The target is a putative pre-16S rRNA nuclease from a Clostridiales bacterium.

Target sequence: MIIMGIDFGDARMGIAFCDEEERMAFAKETVKVTSLDQAAEEAVLKAKEEGARLLVVGMPRNMDGSLGPRAEKTWRFIALLQSKCELPVETVDERLTTMAAHTLLHEAGIKKGRSKGVVDALAAKLILESFMKRYKRE

Starting nanobody, numbered sequentially along the chain: QVQLQESGGGLVQAGGSLRLSCKASGIIVRFNVMTWYRQAPGKERELVALILSSGGSYTVDSVKGRFTISRDNVQNTVYLEMNNLKPEDTAVYYCNAKSHRDYGDYWGQGTQVTVSS

Backbone model:
Amino acid sequence: MIIMGIDFGDARMGIAFCDEEERMAFAKETVKVTSLDQAAEEAVLKAKEEGARLLVVGMPRNMDGSLGPRAEKTWRFIALLQSKCELPVETVDERLTTMAAHTLLHEAGIKKGRSKGVVDALAAKLILESFMKRYKRE
Amino acid sequence: QVQLQESGGGLVQAGGSLRLSCKASGIIVRFNVMTWYRQAPGKERELVALILSSGGSYTVDSVKGRFTISRDNVQNTVYLEMNNLKPEDTAVYYCNAKSHRDYGDYWGQGTQVTVSS
Repeated sequence: MIIMGIDFGDARMGIAFCDEEERMAFAKETVKVTSLDQAAEEAVLKAKEEGARLLVVGMPRNMDGSLGPRAEKTWRFIALLQSKCELPVETVDERLTTMAAHTLLHEAGIKKGRSKGVVDALAAKLILESFMKRYKRE
Repeated sequence: QVQLQESGGGLVQAGGSLRLSCKASGIIVRFNVMTWYRQAPGKERELVALILSSGGSYTVDSVKGRFTISRDNVQNTVYLEMNNLKPEDTAVYYCNAKSHRDYGDYWGQGTQVTVSS
């Protein structure tokens, strides 16, 4: 099935998809966030356009593993997704995915400050890959 | 196949309390998100609360501070503790869970909550 990965943030939302065989994930785009409702509507629209059947949302945590204020916003975002579509939602701990995205860009020679939009889409890809690894083991 | 069964509804006076339960049974299916909805006569079904398997939860503003959602992952049961009930809370309450493993969108039959003034 096609699965959509989401890195939800206050200002931007990263989007990724996998192929139908769930073998590879691809960073797709970054969407500007102006409100929770607008972000949920955009996510649902893009899921329908690509034929996704599952949404995977990163759950933000502090580096020590604790939940912060962003976790509450993410729960509200998930509630809006559930009210706007019939697709199931899975969650993945994203504590390290943004840092991993920056590291991958640094190894490719892309400077951190000039690549924020790419970082969000890459973080969404890493979130989706983390889910796909767990899903394959089950 | 998975079945969801709501219980705990009934008639209660304004200011009273009820505890709804939703038990999932059938084939072992792990649900991440479980949700309570309600539908009043002549109105659209609306989300009331959700809870993740990790324990993270959200309730809508109209019931915040009065309703509490919780879950028992061992018993596959979700609860909705409803306090300080108002006539506006009168509705059929439905529990919902979705599974990507079988593409199932599971709903209970609903439990009636009636709050008299």

All structures and binding outcomes here are a model's computed predictions, not measurements.

Q: How would Asn32Asp and Lys98Leu together change the nanobody's interaction with the target?

A: They are predicted to weaken it greatly. In the starting design, Asn32 in CDR1 hydrogen-bonds to the backbone of target Val89, while Lys98 in CDR3 rests against target Glu86 and Pro88. The variant has no reliably modelled binding position. Adding a negative charge and removing a positive one may suit this acidic stretch poorly, but the pair alone cannot tell us which change matters. The starting design remains the incumbent, the best so far and the one on which variants are built.

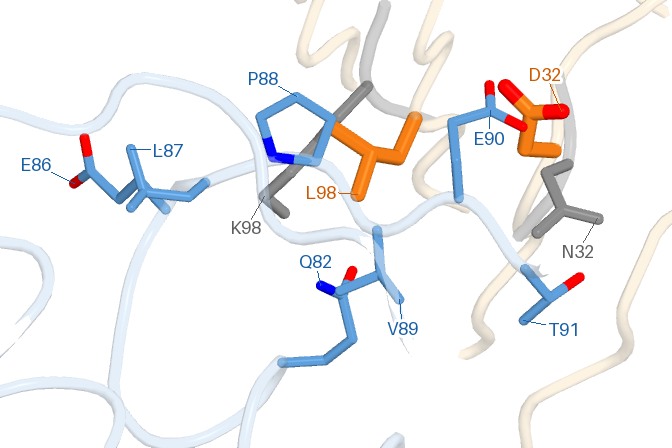
Lys98Leu and Asn32Asp laid onto the incumbent's pose near target Glu86, Pro88 and Val89, with old side chains gray, new ones orange and target residues blue. In every panel, a dashed line is a polar contact in that particular model; a bond that most other predictions lack is treated as absent in the text.

Q: Would leaving Asn32Leu off the panel mean missing a better binder?

A: No, predicted binding declines sharply. Leucine is about the size of asparagine, but its side chain cannot make the hydrogen bond to the backbone of target Val89. The model no longer places the binder with confidence, which suggests that a similar size is not enough beside this target strand.

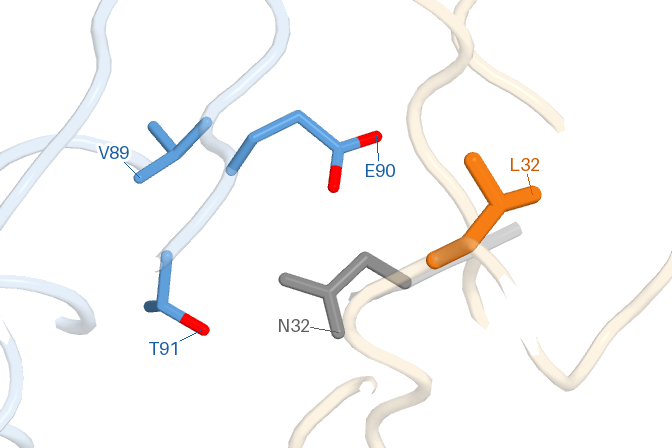
Asn32Leu beside target Val89, Glu90 and Thr91.

Q: If Gly56Ile and Asp105Arg went into the binder, would the complex be more or less stable?

A: Much less stable, by prediction. Gly56 in CDR2 only grazes target Trp75, and Asp105 in CDR3 sits near the similarly charged target Glu86. Arginine looks like a natural partner for that glutamate, yet no convincing complex emerges. The CDR2 loop may need glycine's flexibility, or arginine may be too long; the contacts do not settle it.

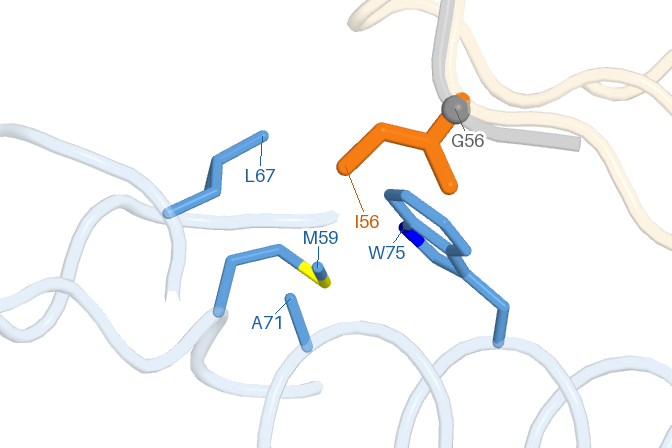
Gly56Ile laid onto the incumbent's pose, with target Met59, Leu67, Ala71 and Trp75.

Q: How do Asn32Asp and Ser57Thr alter the interaction between binder and target?

A: The modelled interaction is greatly diminished. The variant replaces the asparagine that bonds to the backbone of target Val89 and adds a methyl group at Ser57, a CDR2 residue that just brushes target Trp75. Its placement on the target becomes uncertain. Position 32 is the likelier suspect, though this variant does not separate the two changes.

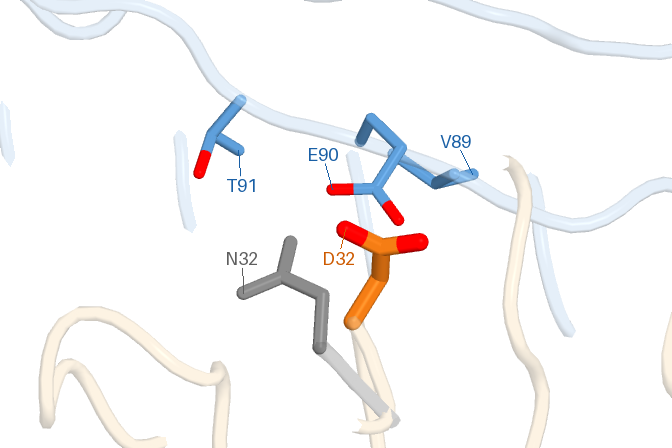
Asn32Asp laid onto the incumbent's pose beside target Val89, Glu90 and Thr91.

Q: What do Asn32Tyr and Leu50Trp do to the binder's affinity?

A: They lower predicted affinity substantially. Leu50 in CDR2 normally nestles against Ile78 and Ala79 on a target helix, while Asn32 meets the strand at target Val89. Both become large aromatic residues, and the model finds no dependable fit. Crowding is plausible at either site.

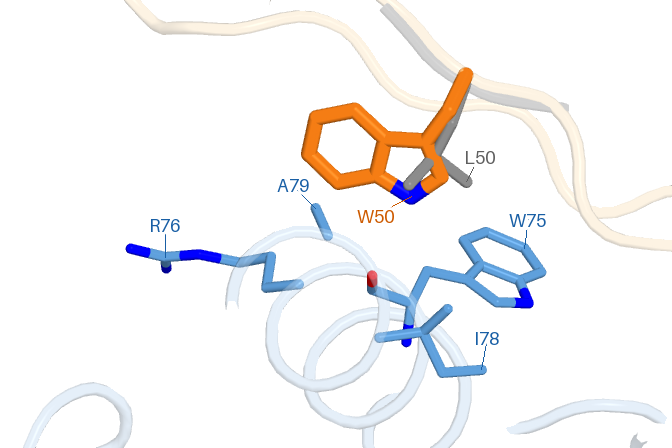
Leu50Trp laid onto the incumbent's pose near target Trp75, Arg76, Ile78 and Ala79.

Q: Judge Asn32Asp on its own: does binding drop?

A: Yes, predicted binding drops steeply, and the bound arrangement is again unresolved. Aspartate keeps asparagine's shape but loses the amide that can donate a hydrogen bond to the backbone of target Val89. It also brings a negative charge near target Glu90. Either effect could explain the loss. This change is enough to account for both earlier pairs containing it, so those say little about Lys98Leu or Ser57Thr.

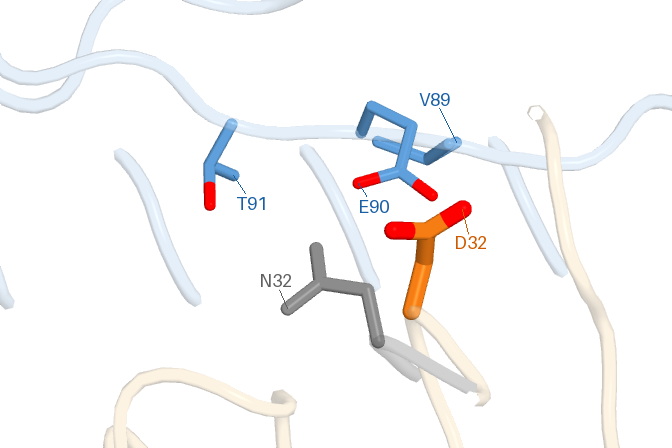
Asn32Asp alone, overlaid on the incumbent's pose with target Val89, Glu90 and Thr91.

Q: How would His100Tyr and Asp105Ser change the interaction with the target?

A: They are predicted to strengthen it greatly, and this variant becomes the incumbent. In CDR3, His100 touches target Met1, Leu54, Pro88, Glu90 and Tyr135, with a hydrogen bond to Glu90. Tyr100 keeps only the packing against Met1, Leu54 and Tyr135. Meanwhile, Ser105 replaces a like-charge encounter with target Glu86 with a hydrogen bond and close contact.

The interface also shifts elsewhere. Binder Asn32 trades its bond to the target's Val89 backbone for one to Glu90, binder Val33 picks up target Pro88, and binder Leu50 exchanges target Ile78 for Trp75. Relief of the charge repulsion is an appealing explanation, but neither change is tested alone, and both carry forward.

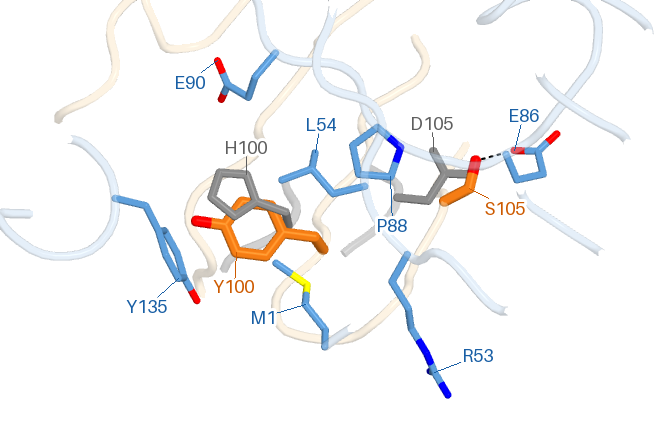
His100Tyr and Asp105Ser among target Met1, Leu54, Glu86, Pro88, Glu90 and Tyr135.

Q: Would skipping Tyr100Phe mean missing a better binder?

A: No, it is expected to bind about the same. Phenylalanine lies against target Met1, Leu54 and Tyr135 just as tyrosine does, so the hydroxyl seems to add little in this largely hydrophobic patch. The incumbent keeps Tyr100.

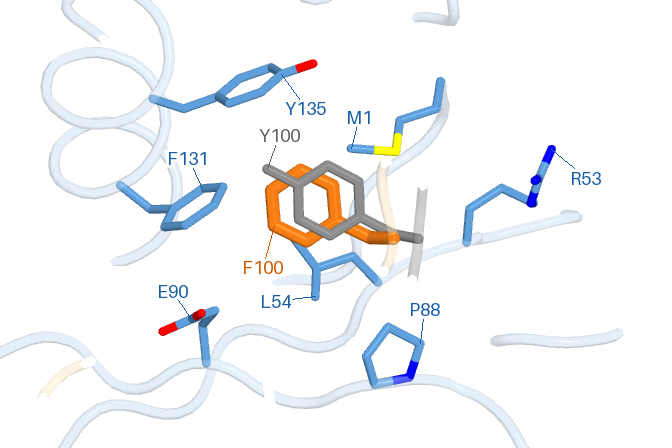
Tyr100Phe with target Met1, Arg53, Leu54, Phe131 and Tyr135.

Q: With Ser57Trp in the binder, would the complex be more or less stable?

A: About equally stable in the model. Serine makes only glancing contact with target Trp75, and the much larger tryptophan does no more. This position apparently has room for bulk without putting it to use, so Ser57 stays.

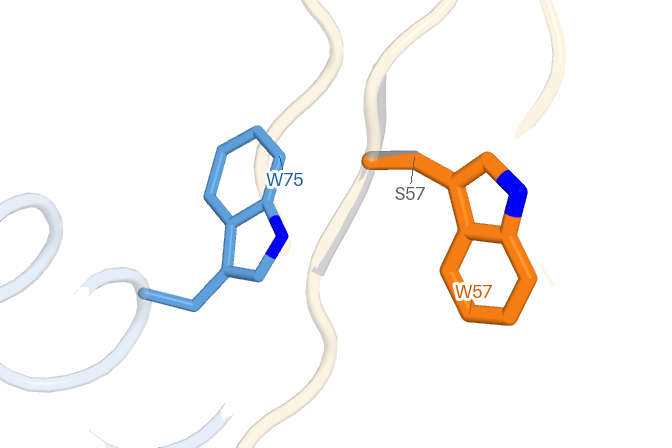
Ser57Trp beside target Trp75.

Q: How does Leu50Gly alter the interaction between binder and target?

A: The predicted interaction is severely diminished. The incumbent's Leu50 sits against target Trp75 and Ala79, and glycine removes that side chain entirely. No trustworthy pose remains, consistent with the loss of an important hydrophobic contact on the helix, although glycine could also loosen the binder's own structure.

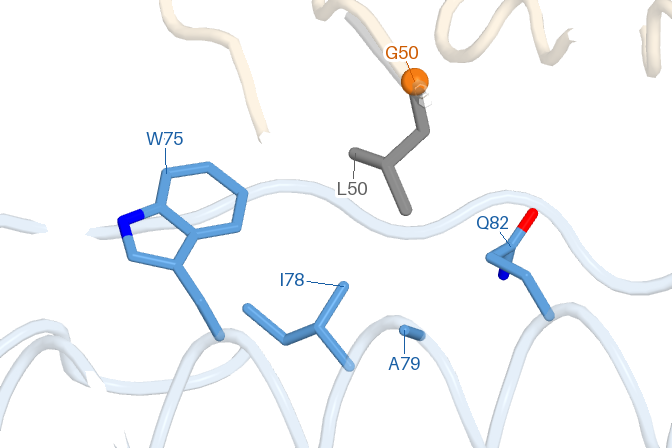
Leu50Gly laid onto the incumbent's pose near target Trp75, Ile78, Ala79 and Gln82.

Q: What do Leu50Arg and Ser53Tyr do to affinity for the target?

A: They lower computed affinity by a wide margin. Arginine puts a charge where leucine meets the nonpolar surfaces of target Trp75 and Ala79. Further along CDR2, tyrosine puts a large ring where serine hydrogen-bonds to target Glu90. The model cannot settle on a complex, and either change could be responsible.

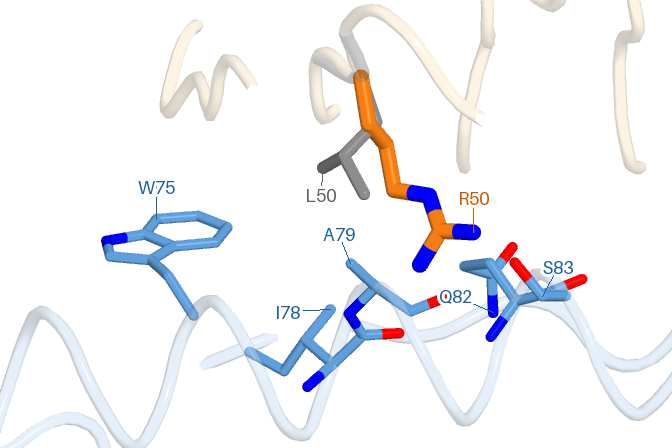
Leu50Arg laid onto the incumbent's pose near target Trp75, Ala79, Gln82 and Ser83.

Q: Judge the Asn32Phe variant: does binding drop?

A: Yes, predicted binding drops. The incumbent's Asn32 hydrogen-bonds to target Glu90, whereas Phe32 finds no consistent partner. Target Gln82 also loses its packing with binder Val33 and its hydrogen bond with binder Lys98. The ring seems to disturb its neighbors while contributing nothing, and Asn32 stays.

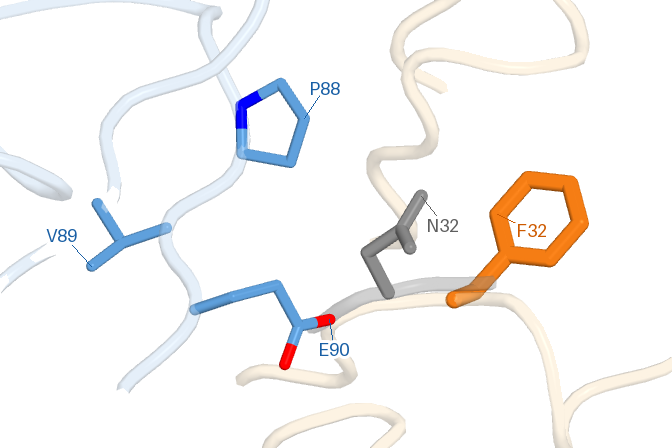
Asn32Phe beside target Pro88, Val89 and Glu90.

Q: How would Leu52Phe change the interaction with the target?

A: It is expected to weaken it greatly. Leu52 in CDR2 touches both Trp75 on the target helix and Thr91 on the target strand. Phenylalanine is also hydrophobic, but with it the binder has no well-defined placement. The space between helix and strand may fit a branched side chain better than a broad, rigid ring.

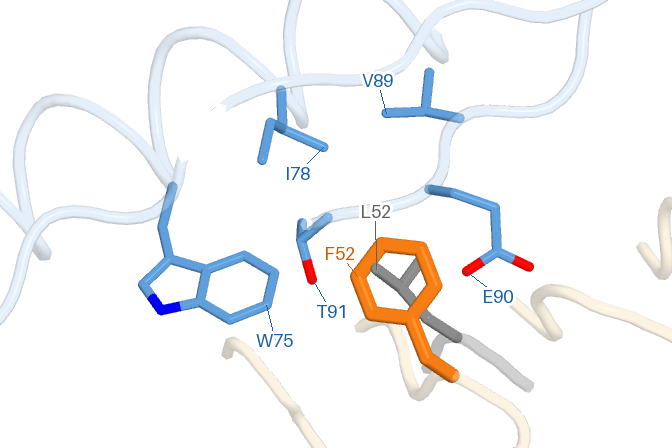
Leu52Phe among target Trp75, Ile78, Val89, Glu90 and Thr91.

Q: Would passing over the variant with Ser57Thr and Lys98Met mean missing a better binder?

A: No, modelled binding declines steeply. Ser57 hardly engages target Trp75, but the incumbent's Lys98 is well connected. It hydrogen-bonds to the backbones of target Gln82 and Cys85 and to the Gln82 side chain, while lying against Glu86 and Pro88. The variant yields no reliable complex. The contacts point toward the lysine, though the pair cannot prove it.

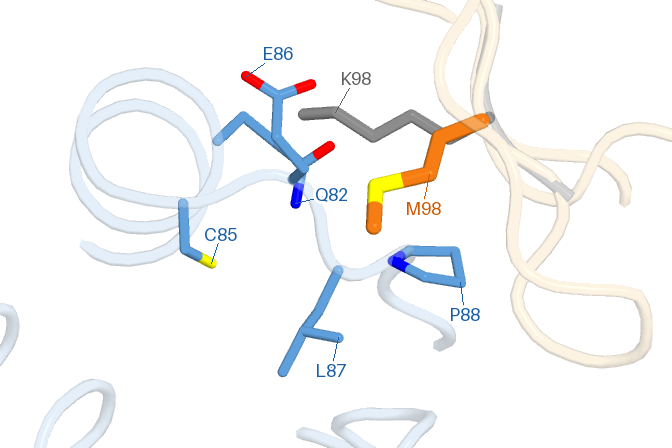
Lys98Met laid onto the incumbent's pose near target Gln82, Cys85, Glu86 and Pro88.

Q: If only Lys98Met went into the binder, would the complex be more or less stable?

A: Far less stable, according to the prediction, so Ser57Thr is not needed to explain the previous result. Methionine offers a similarly long, flexible side chain but lacks the charged amino group that bonds to target Gln82 and Cys85. The pose is again uncertain, suggesting that lysine's tip anchors the binder where the target helix gives way to a loop.

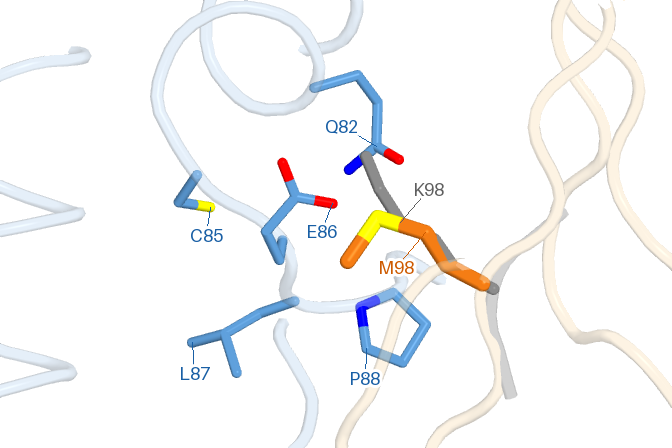
Lys98Met alone, overlaid on the incumbent's pose with target Gln82, Cys85, Glu86, Leu87 and Pro88.

Q: How does Val33Thr alter the interaction between binder and target?

A: The predicted interaction is enhanced, and this variant becomes the incumbent. Threonine has nearly valine's shape, with a hydroxyl in place of a methyl. It preserves this CDR1 position's packing against target Gln82 and Pro88 and adds a hydrogen bond to the backbone of target Val89, a likely source of the gain.

Other contacts move too. Binder Arg30 now packs against target Tyr135 and bonds to its backbone, and binder Phe31 reaches target Leu54. In exchange, binder Tyr100 lets go of those two residues, and binder Asn32 loses its bond to target Glu90.

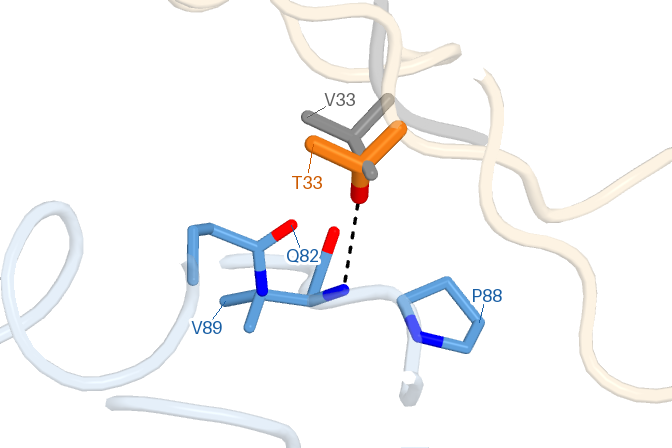
Val33Thr beside target Gln82, Pro88 and Val89.

The best design overall carries Val33Thr, His100Tyr and Asp105Ser. Its interface is modelled with confidence, and it is predicted to bind far better than the start.

Final sequence: QVQLQESGGGLVQAGGSLRLSCKASGIIVRFNTMTWYRQAPGKERELVALILSSGGSYTVDSVKGRFTISRDNVQNTVYLEMNNLKPEDTAVYYCNAKSYRDYGSYWGQGTQVTVSS

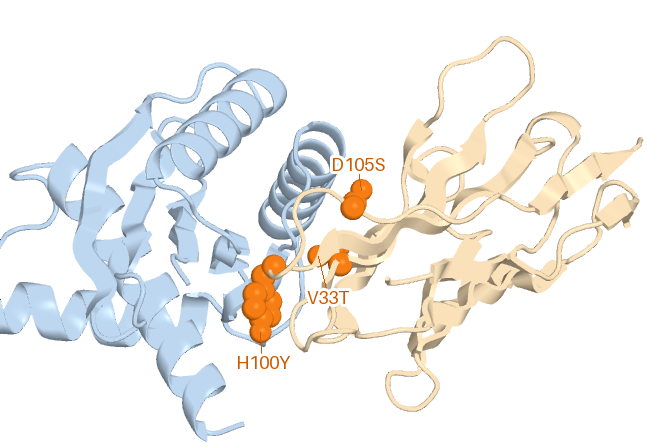
The whole final complex, with the target pale blue, the binder pale orange and the side chains that differ from the start as orange spheres.

So what does this target want from a binder? Along the target helix bearing Trp75, Ile78 and Ala79, the predictions favor a fitted hydrophobic surface, supplied by binder Leu47, Leu50, Leu52 and Tyr58. Keep leucine at 50 and 52, since stripping the first or enlarging the second is costly. Extra bulk at 57 buys nothing.

Along the target strand at Val89 and Glu90, they favor small, neutral hydrogen-bonding residues: binder Thr33 for the backbone, and Ser53 and Ser54 for the glutamate. Asn32 remains the safest choice. Every replacement tried fares worse, although its own hydrogen bond is absent from the final design.

Around target Gln82 through Pro88, they favor binder Lys98, with its charged tip, and a small polar Ser105 beside target Glu86, a choice supported only in combination with Tyr100. Tyrosine and phenylalanine serve about equally at 100 where compared, and in the final design binder Arg30 and Phe31 cover the patch around target Tyr135. Above all, the predictions argue against a nonpolar residue at 98, an acidic or hydrophobic one at 32, and disturbing the leucines that meet the helix.